# Tuning a nanobody against a DUF3310 domain-containing protein

Our target was a DUF3310 domain-containing protein: MSVDLVNNPPHYSAFGFESLELLEKVFNLMPEKNMIFYIGNALKYSIRSKFKGNEIQDLKKIEFYIKRCSKLISEDFKIFESKEIMCYLTKISEKDFKLFLLINDIIHFALNPSQRNYNAVENHIKKYIRERI

We started from this nanobody, numbered sequentially along its chain: QVQLVESGGGLVQPRGSLRLSCAASGFISSIYAMSWYRQAPGKEREMVSTIFLPSGSTNYSDSVKGRFTISRDNAKNTVYLHMNSLKPEDTAVYYCNAWSLSFRPWGQGTQVTVSS

Co-folded model of the target and the binder:
């Protein structure tokens, strides 16, 4: 039993891709660069929540990082297309559809920062947590 | 922008069937998934079914699994919800929603009423 730690390192993602690949695509498109750290952590904990440790704790971290974005919203709007992001979202949906819905809302907010989209994510995280207690 | 128009709602007997249609127009190349939601009086809007355009993968809420089927006609840019074995609790306004990175457009809804 050996793992190729140089060429094929172990992944935390159960979805058949490196989470960093998705994050880098999202970061490149984000209109609010000052949100990258918070969005990156929210997505990281979303992706890993399925297979490591305390799911509720990871979900609470997502909520924490999303709340840090609340004062950074610029209401900037652009039209985005990315077949790569769509492909990654599809892979997540095939393994865990409810998690896909949450990750999709986070990405949608990251790419379209607005109070409306912030509220949608915040409410979704609370609902998602409530359903797992 | 993307515009969604639902049709096919109506009054139906229990155990009956209906087919809802959602026609998409406008900037449809940005859409990667389409969903049906429903909202009964006094209740929160809930997801019913979703179809992903790249893979054709589908998902269903537990309340409709085995009874409803979502499908797409790519040539017509139309998504269908085939509803079978209808129950009074399926009575709701059914909404079409599209998923894109930039937009989350909704249709105006179509009423489905299953008589008790």
């Amino acid at each position: 039993m050996s793992v190729d730690l140089v060429n094929n390192p172990p992944h935390y993602s159960a979805f058949g891709f490196e989470s960093l690949e998705l994050l880098e695509k999202v970061f490149n498109l984000m209109p609010e660069k000052n949100m990258i750290f918070y969005i990156g952590n929210a997505l990281k904990y979303s992706i890993r929540s399925k297979f490591k440790g305390n799911e509720i704790q990871d979900l609470k971290k997502i909520e924490f990082y999303i709340k840090r974005c609340s004062k950074l919203i610029s209401e900037d709007f652009k039209i985005f297309e990315s077949k790569e992001i769509m492909c990654y979202l599809t892979k997540i949906s095939e393994k865990d559809f409810k998690l896909f819905l949450l990750i999709n809302d986070i990405i949608h907010f990251a790419l379209n920062p607005s109070q409306r989209n912030y509220n949608a994510v915040e409410n979704h995280i609370k609902k998602y947590i409530r359903e797992r207690i | 922008q993307v515009q969604l128009v639902e049709s096919g709602g109506g009054l139906v007997q229990p155990r009956g069937s209906l087919r809802l249609s959602c026609a998409a127009s406008g900037f449809i190349s940005s859409i990667y998934a389409m969903s049906w939601y429903r909202q009964a009086p006094g209740k929160e809007r809930e997801m019913v079914s979703t179809i992903f355009l790249p893979s054709g993968s589908t998902n269903y809420s537990d309340s409709v699994k085995g009874r409803f089927t979502i499908s797409r006609d790519n040539a017509k840019n139309t998504v269908y919800l085939h509803m079978n074995s209808l129950k009074p609790e399926d009575t709701a306004v059914y909404y079409c929603n599209a998923w894109s990175l930039s937009f989350r457009p909704w249709g105006q809804g179509t009423q489905v009423t299953v008589s008790s």

All structures and binding changes here came from computer prediction, and none from the lab.

## CDR2 and its neighbouring loops

We began with P54L in CDR2. Carrying it, the binder was predicted to bind better than the starting design. The proline had made no lasting contact, whereas leucine rested against the target's helical M86, as the binder's L101 now did too. A longer nonpolar side chain probably reached a methionine that proline could not. This mutant became the parent sequence.

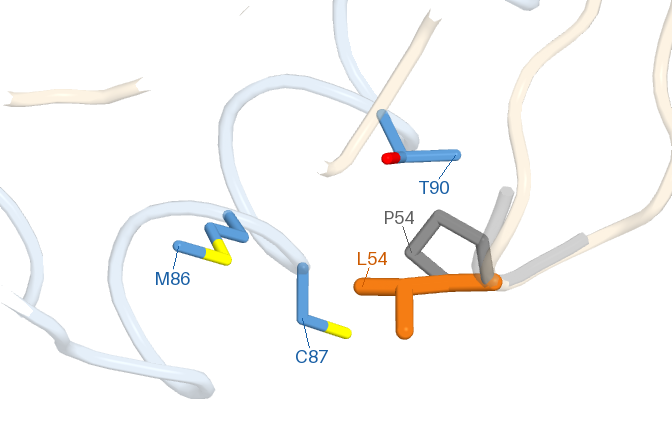
P54L beside target M86, C87 and T90, with the old side chain in gray, the new one in orange and target residues in blue. In every panel, a dashed line is a polar contact in that particular model; the text counts only contacts that most of the models share.

Next came Y32Q, S55R, S102T and R104K together, and in their presence predicted binding appeared diminished. In CDR1, Y32 had lain against target M86, L89 and F100 and hydrogen-bonded to target N104; glutamine kept only M86. R55 turned a hydrogen bond with target E94 into a salt bridge, T102 added contact with target F77, and K104 preserved the salt bridge to target D105. Losing the aromatic ring may have outweighed those gains, though no replacement was tested alone.

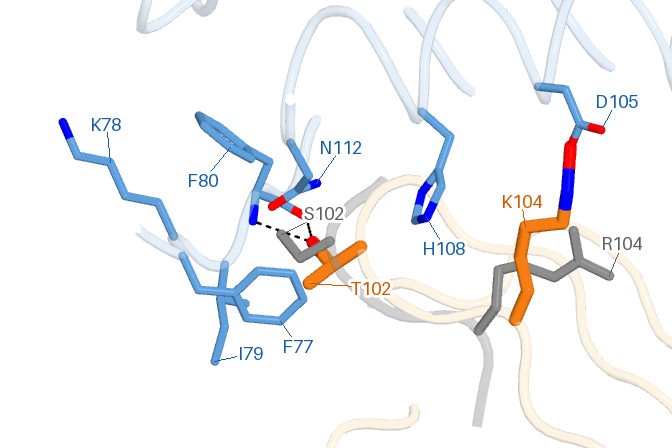
S102T and R104K with target F77, I79, F80, D105 and H108.

The W99Y mutant, altered in CDR3, paralleled the parent sequence in predicted binding. Tryptophan had covered target F100, L101 and N104, and tyrosine retained only L101. Apparently the larger ring's extra coverage was worth little. We kept tryptophan.

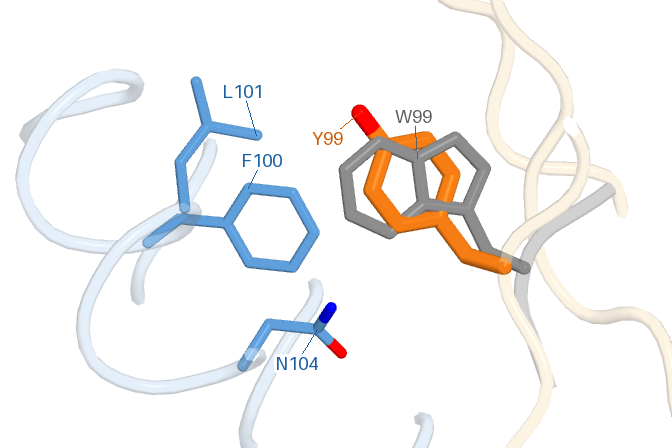
W99Y with target F100, L101 and N104.

Carrying L54Y, the binder was essentially unchanged in predicted binding. Tyrosine leaned on target M86 just as leucine had, which suggested that either side chain could supply the contact and that more bulk added nothing. Leucine stayed.

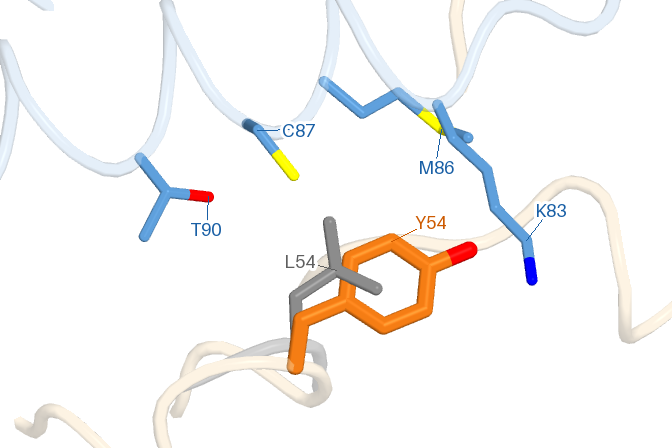
L54Y with target K83, M86, C87 and T90.

With N59G, also in CDR2, modelled binding appeared weaker. Asparagine had sat against the target's F97, which glycine hardly reached. Even a polar side chain can cover part of an aromatic ring, and removing that cover was a plausible cost. The binder's S29 also lost its hydrogen bond to target E81.

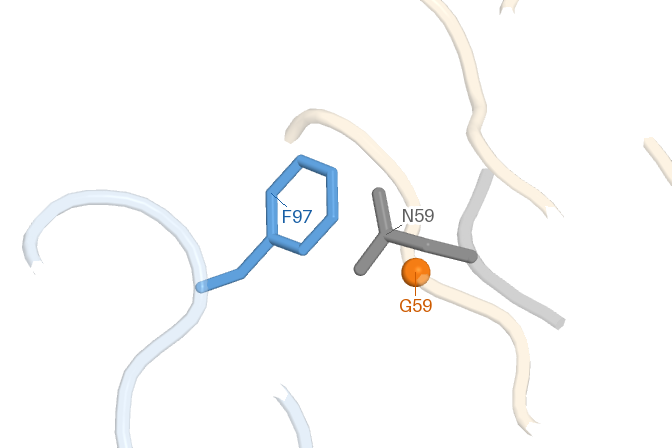
N59G beside target F97.

## CDR3 and the target helix bearing N104 and H108

The R104G mutant fell far short of the parent sequence in predicted binding. The binder's arginine had formed a salt bridge with target D105; with glycine, the complex could not be placed reliably, so there were no new contacts to inspect. Losing the charge pair may have contributed, as may glycine's extra backbone freedom.

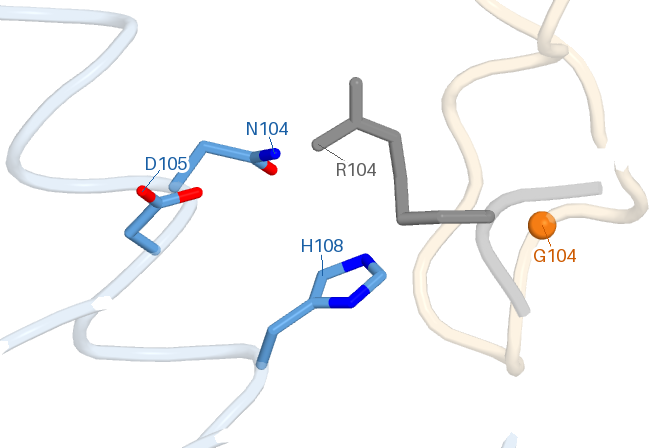
R104G with target N104, D105 and H108.

Carrying I28T, Y32F, W99N and F103Y, the binder was greatly improved in predicted binding. At position 99, tryptophan's packing gave way to asparagine hydrogen bonds with target N104 and H108. An amide can both donate and accept, which suits such polar partners. F32 gave up tyrosine's bond to target N104 but stayed against M86, L89 and F100. Y103 extended its position's reach from target I79 to F77, while T28 only grazed I79.

Nearby, the backbone of binder S100 gained a hydrogen bond to target H108, and binder S30 engaged target E81 and M86. We could not divide the credit among the replacements, and all four entered the new parent sequence.

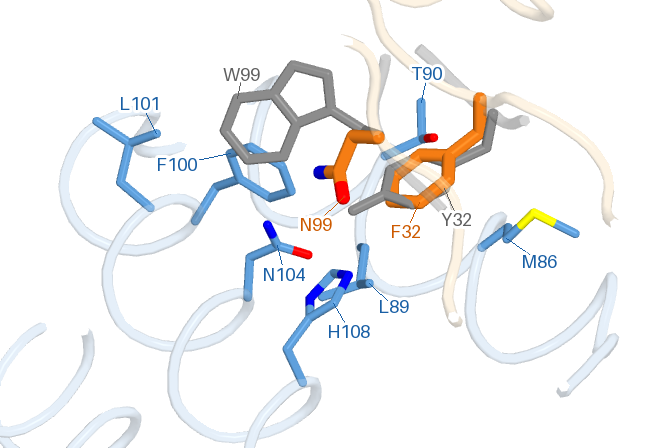
Y32F and W99N with target M86, L89, F100, N104 and H108.

In the presence of N99T alone, computed binding dropped sharply. Threonine merely brushed target N104, losing asparagine's bonds to it and to H108, and the backbone bond from binder S100 to H108 went too. Being polar was evidently not enough: the shorter, branched side chain probably could not reproduce the amide's reach and geometry.

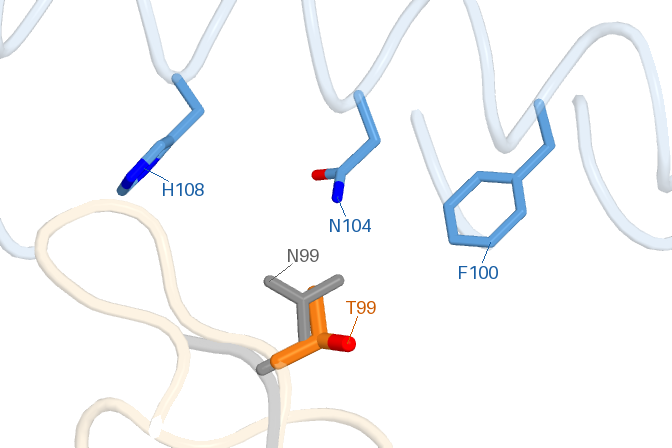
N99T with target F100, N104 and H108.

The R104S mutant underperformed the parent sequence in predicted binding. Arginine had paired with target D105, lain against H108 and hydrogen-bonded to N117, whereas serine made only glancing contact with H108. In this setting, the long, charged side chain seemed to be doing useful work, so it stayed.

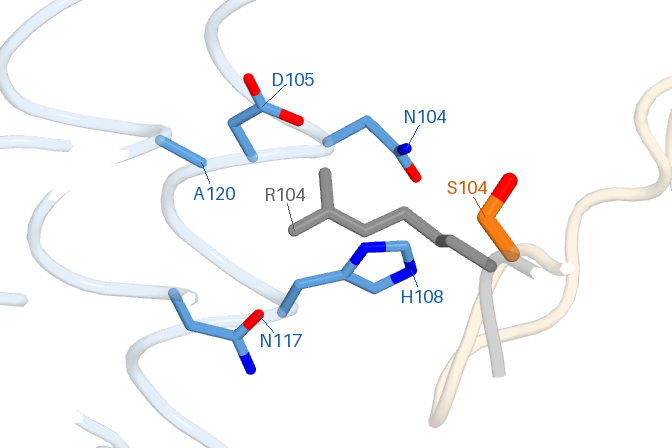
R104S with target N104, D105, H108 and N117.

## Across the CDR loops

Carrying S30G, T50V, N99L and L101I, the binder was severely impaired in predicted binding. G30 kept a backbone bond to target E81 but lost serine's other contacts with E81 and M86. V50 met target F97 as threonine had. I101 exchanged target M86 for L111 and added a backbone bond to H108. L99 settled against target F100, unable to make asparagine's hydrogen bonds. That loss echoed N99T and was a likely contributor, though the other replacements could have mattered.

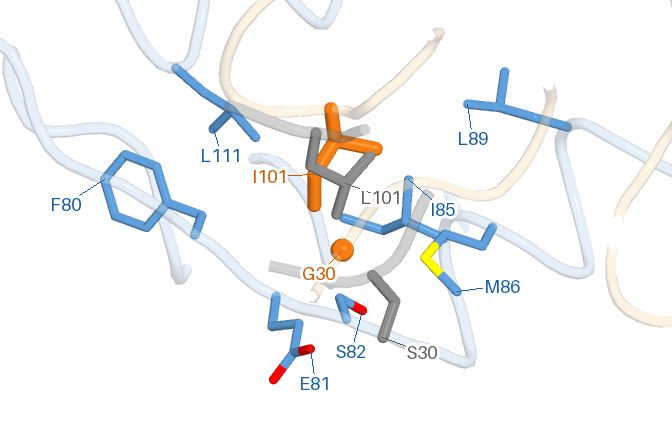
L101I and S30G with target E81, S82, I85, M86 and L111.

With L54K, S55T, N99Y and R104G, modelled binding appeared greatly diminished, and no dependable arrangement of the complex emerged. In the parent sequence, L54 and S55 had little contact to lose, but N99 and R104 both held the target helix bearing N104, D105 and H108. Replacing them together may have released it. Tyrosine had been tolerated at 99 earlier, but there it had replaced tryptophan, with no amide bonds at stake.

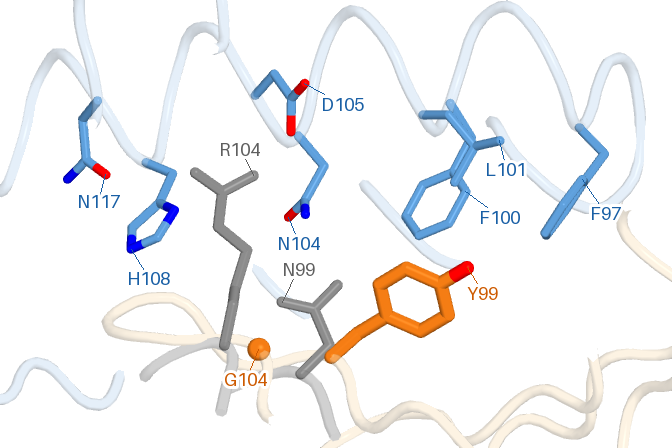
N99Y and R104G with target F100, N104, D105, H108 and N117.

The mutant combining F32I, N59T, N99L and Y103D also trailed far behind the parent sequence in predicted binding, and its position on the target was uncertain. It removed the rings that had met target M86, L89 and F100 from position 32, and F77 and I79 from position 103, where it put a charge instead. It also changed a neighbour of target F97 and discarded the amide at 99. Any of these could have hurt.

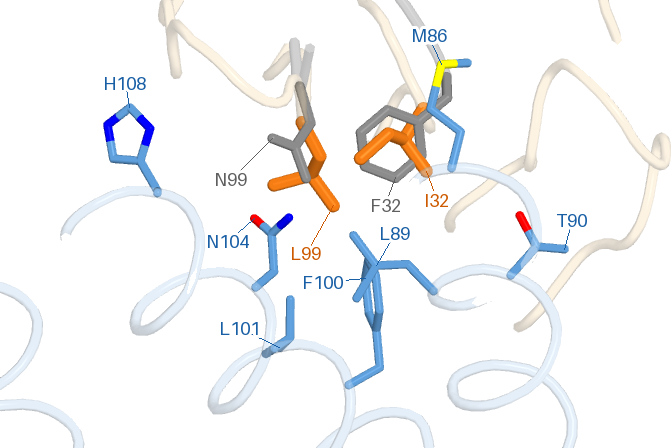
F32I and N99L with target M86, L89, F100, N104 and H108.

Carrying S100T in CDR3, the binder was predicted to bind about as well as before. Both residues bonded to target H108 through the backbone, which probably explained why an added methyl group mattered so little. The neighbouring binder L101 shifted its contacts, with no evident net benefit. The parent sequence kept serine.

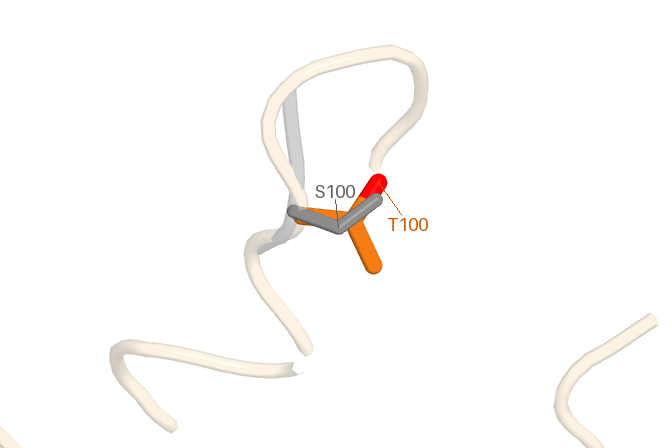
S100T, with no target residue close enough to be drawn.

In the presence of T28I, S29H, S55T and R104L, predicted binding fell steeply. I28 lost a faint contact with target I79, and T55 remained marginal. H29 gained a hydrogen bond to target E81, but binder S30 lost its hold on E81 and M86. L104 still lay against target H108, yet could not replace arginine's polar links to D105 and N117. The losses in CDR1 and CDR3 may both have counted.

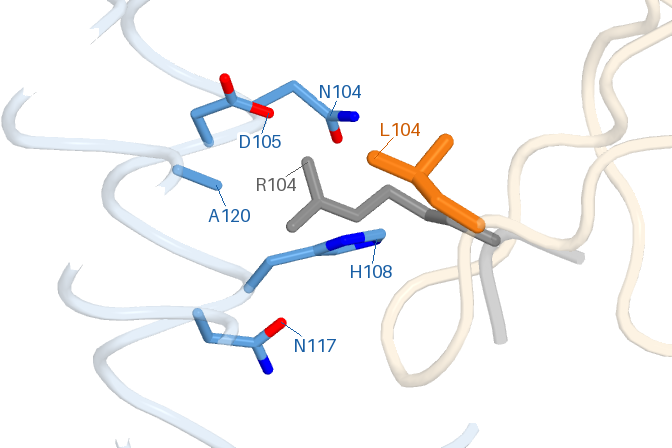
R104L with target N104, D105, H108 and N117.

The mutant with S55T, S100T, L101V and R104S outperformed the parent sequence in predicted binding. T55 stayed at the fringe, near target T90 and E94, and T100 kept the backbone bond to target H108. The smaller V101 let go of target S82, retained I85 and M86, and added its own backbone bond to H108. Binder Y103 did likewise, and binder S102 gained contact with target F80. Meanwhile S104 surrendered the salt bridge, and binder S30 lost its contacts with target E81 and M86.

Remember that S100T alone had been neutral and R104S alone unfavourable. Perhaps valine let CDR3 settle closer against the helix, making arginine dispensable, but no mutant isolated that effect. All four replacements were carried forward.

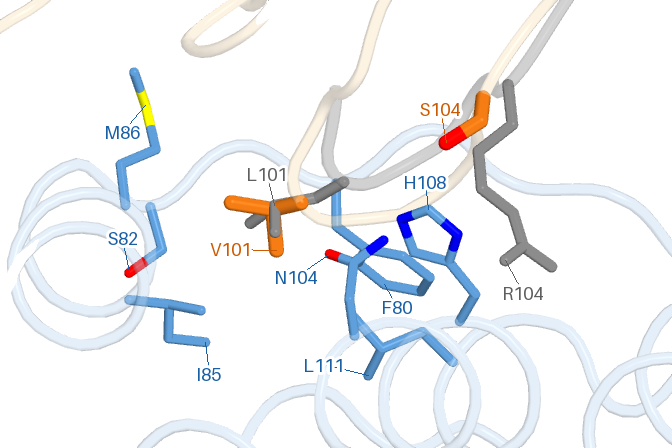
L101V and R104S with target S82, I85, M86, N104 and H108.

Carrying F52L, N99R, T100S and S104A, the binder was impaired in predicted binding. In CDR2, F52 had nestled against target S93, F97 and F100, whereas leucine only skimmed that surface. R99 kept a hydrogen bond to target N104, touched L101 and formed a salt bridge with D105, but lost H108, as did the backbone of binder V101. Positions 100 and 104 changed little. New contacts from the framework to target K127 and R130 apparently did not offset the weaker aromatic packing and looser hold on H108.

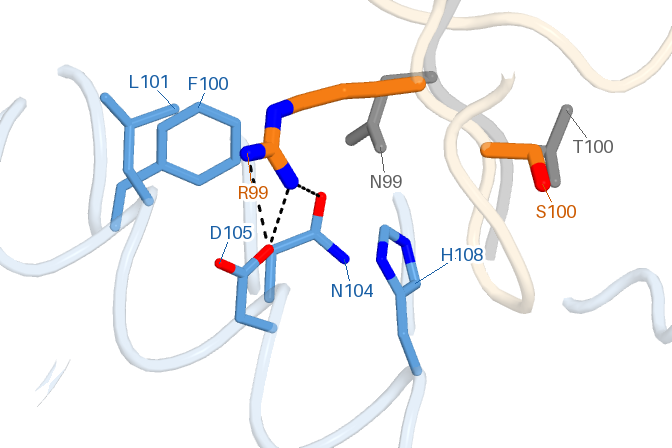
N99R and T100S with target F100, L101, N104, D105 and H108.

## What the target asked of a binder

The best design carried I28T, Y32F, P54L, S55T, W99N, S100T, L101V, F103Y and R104S. Its interface was modelled with confidence, and its predicted binding far exceeded that of the starting design.

Its sequence was: QVQLVESGGGLVQPRGSLRLSCAASGFTSSIFAMSWYRQAPGKEREMVSTIFLLTGSTNYSDSVKGRFTISRDNAKNTVYLHMNSLKPEDTAVYYCNANTVSYSPWGQGTQVTVSS

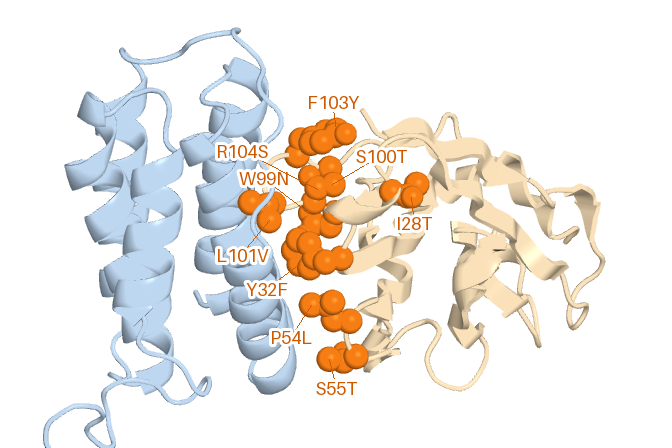
The whole final complex, with the target in pale blue, the binder in pale orange and the side chains that differ from the start as orange spheres.

So what did the predictions favor? At the polar centre, they favored asparagine at binder position 99, bonding to target N104 and H108, with the backbone of binder residues 100, 101 and 103 also engaging H108. Serine or threonine served at 100. Once asparagine was in place, every mutant that replaced it fared worse, although only threonine was tested alone.

Around that centre, they favored covering the target's nonpolar surface. Binder F32 met target M86, L89 and F100, and binder F52 met F97 and F100, with binder M47, T50 and N59 also surrounding F97. Leucine or tyrosine at 54 reached target M86, valine at 101 fitted against I85 and M86, and binder S102 and Y103 lay along the target loop from F77 to F80.

The predictions argued against glycine at binder positions 59 and 104 and, less directly, against giving up the rings at 32, 52 and 103. They favored arginine at 104, paired with target D105, when that position was changed alone, but accepted serine in a design whose CDR3 backbone made further bonds to H108.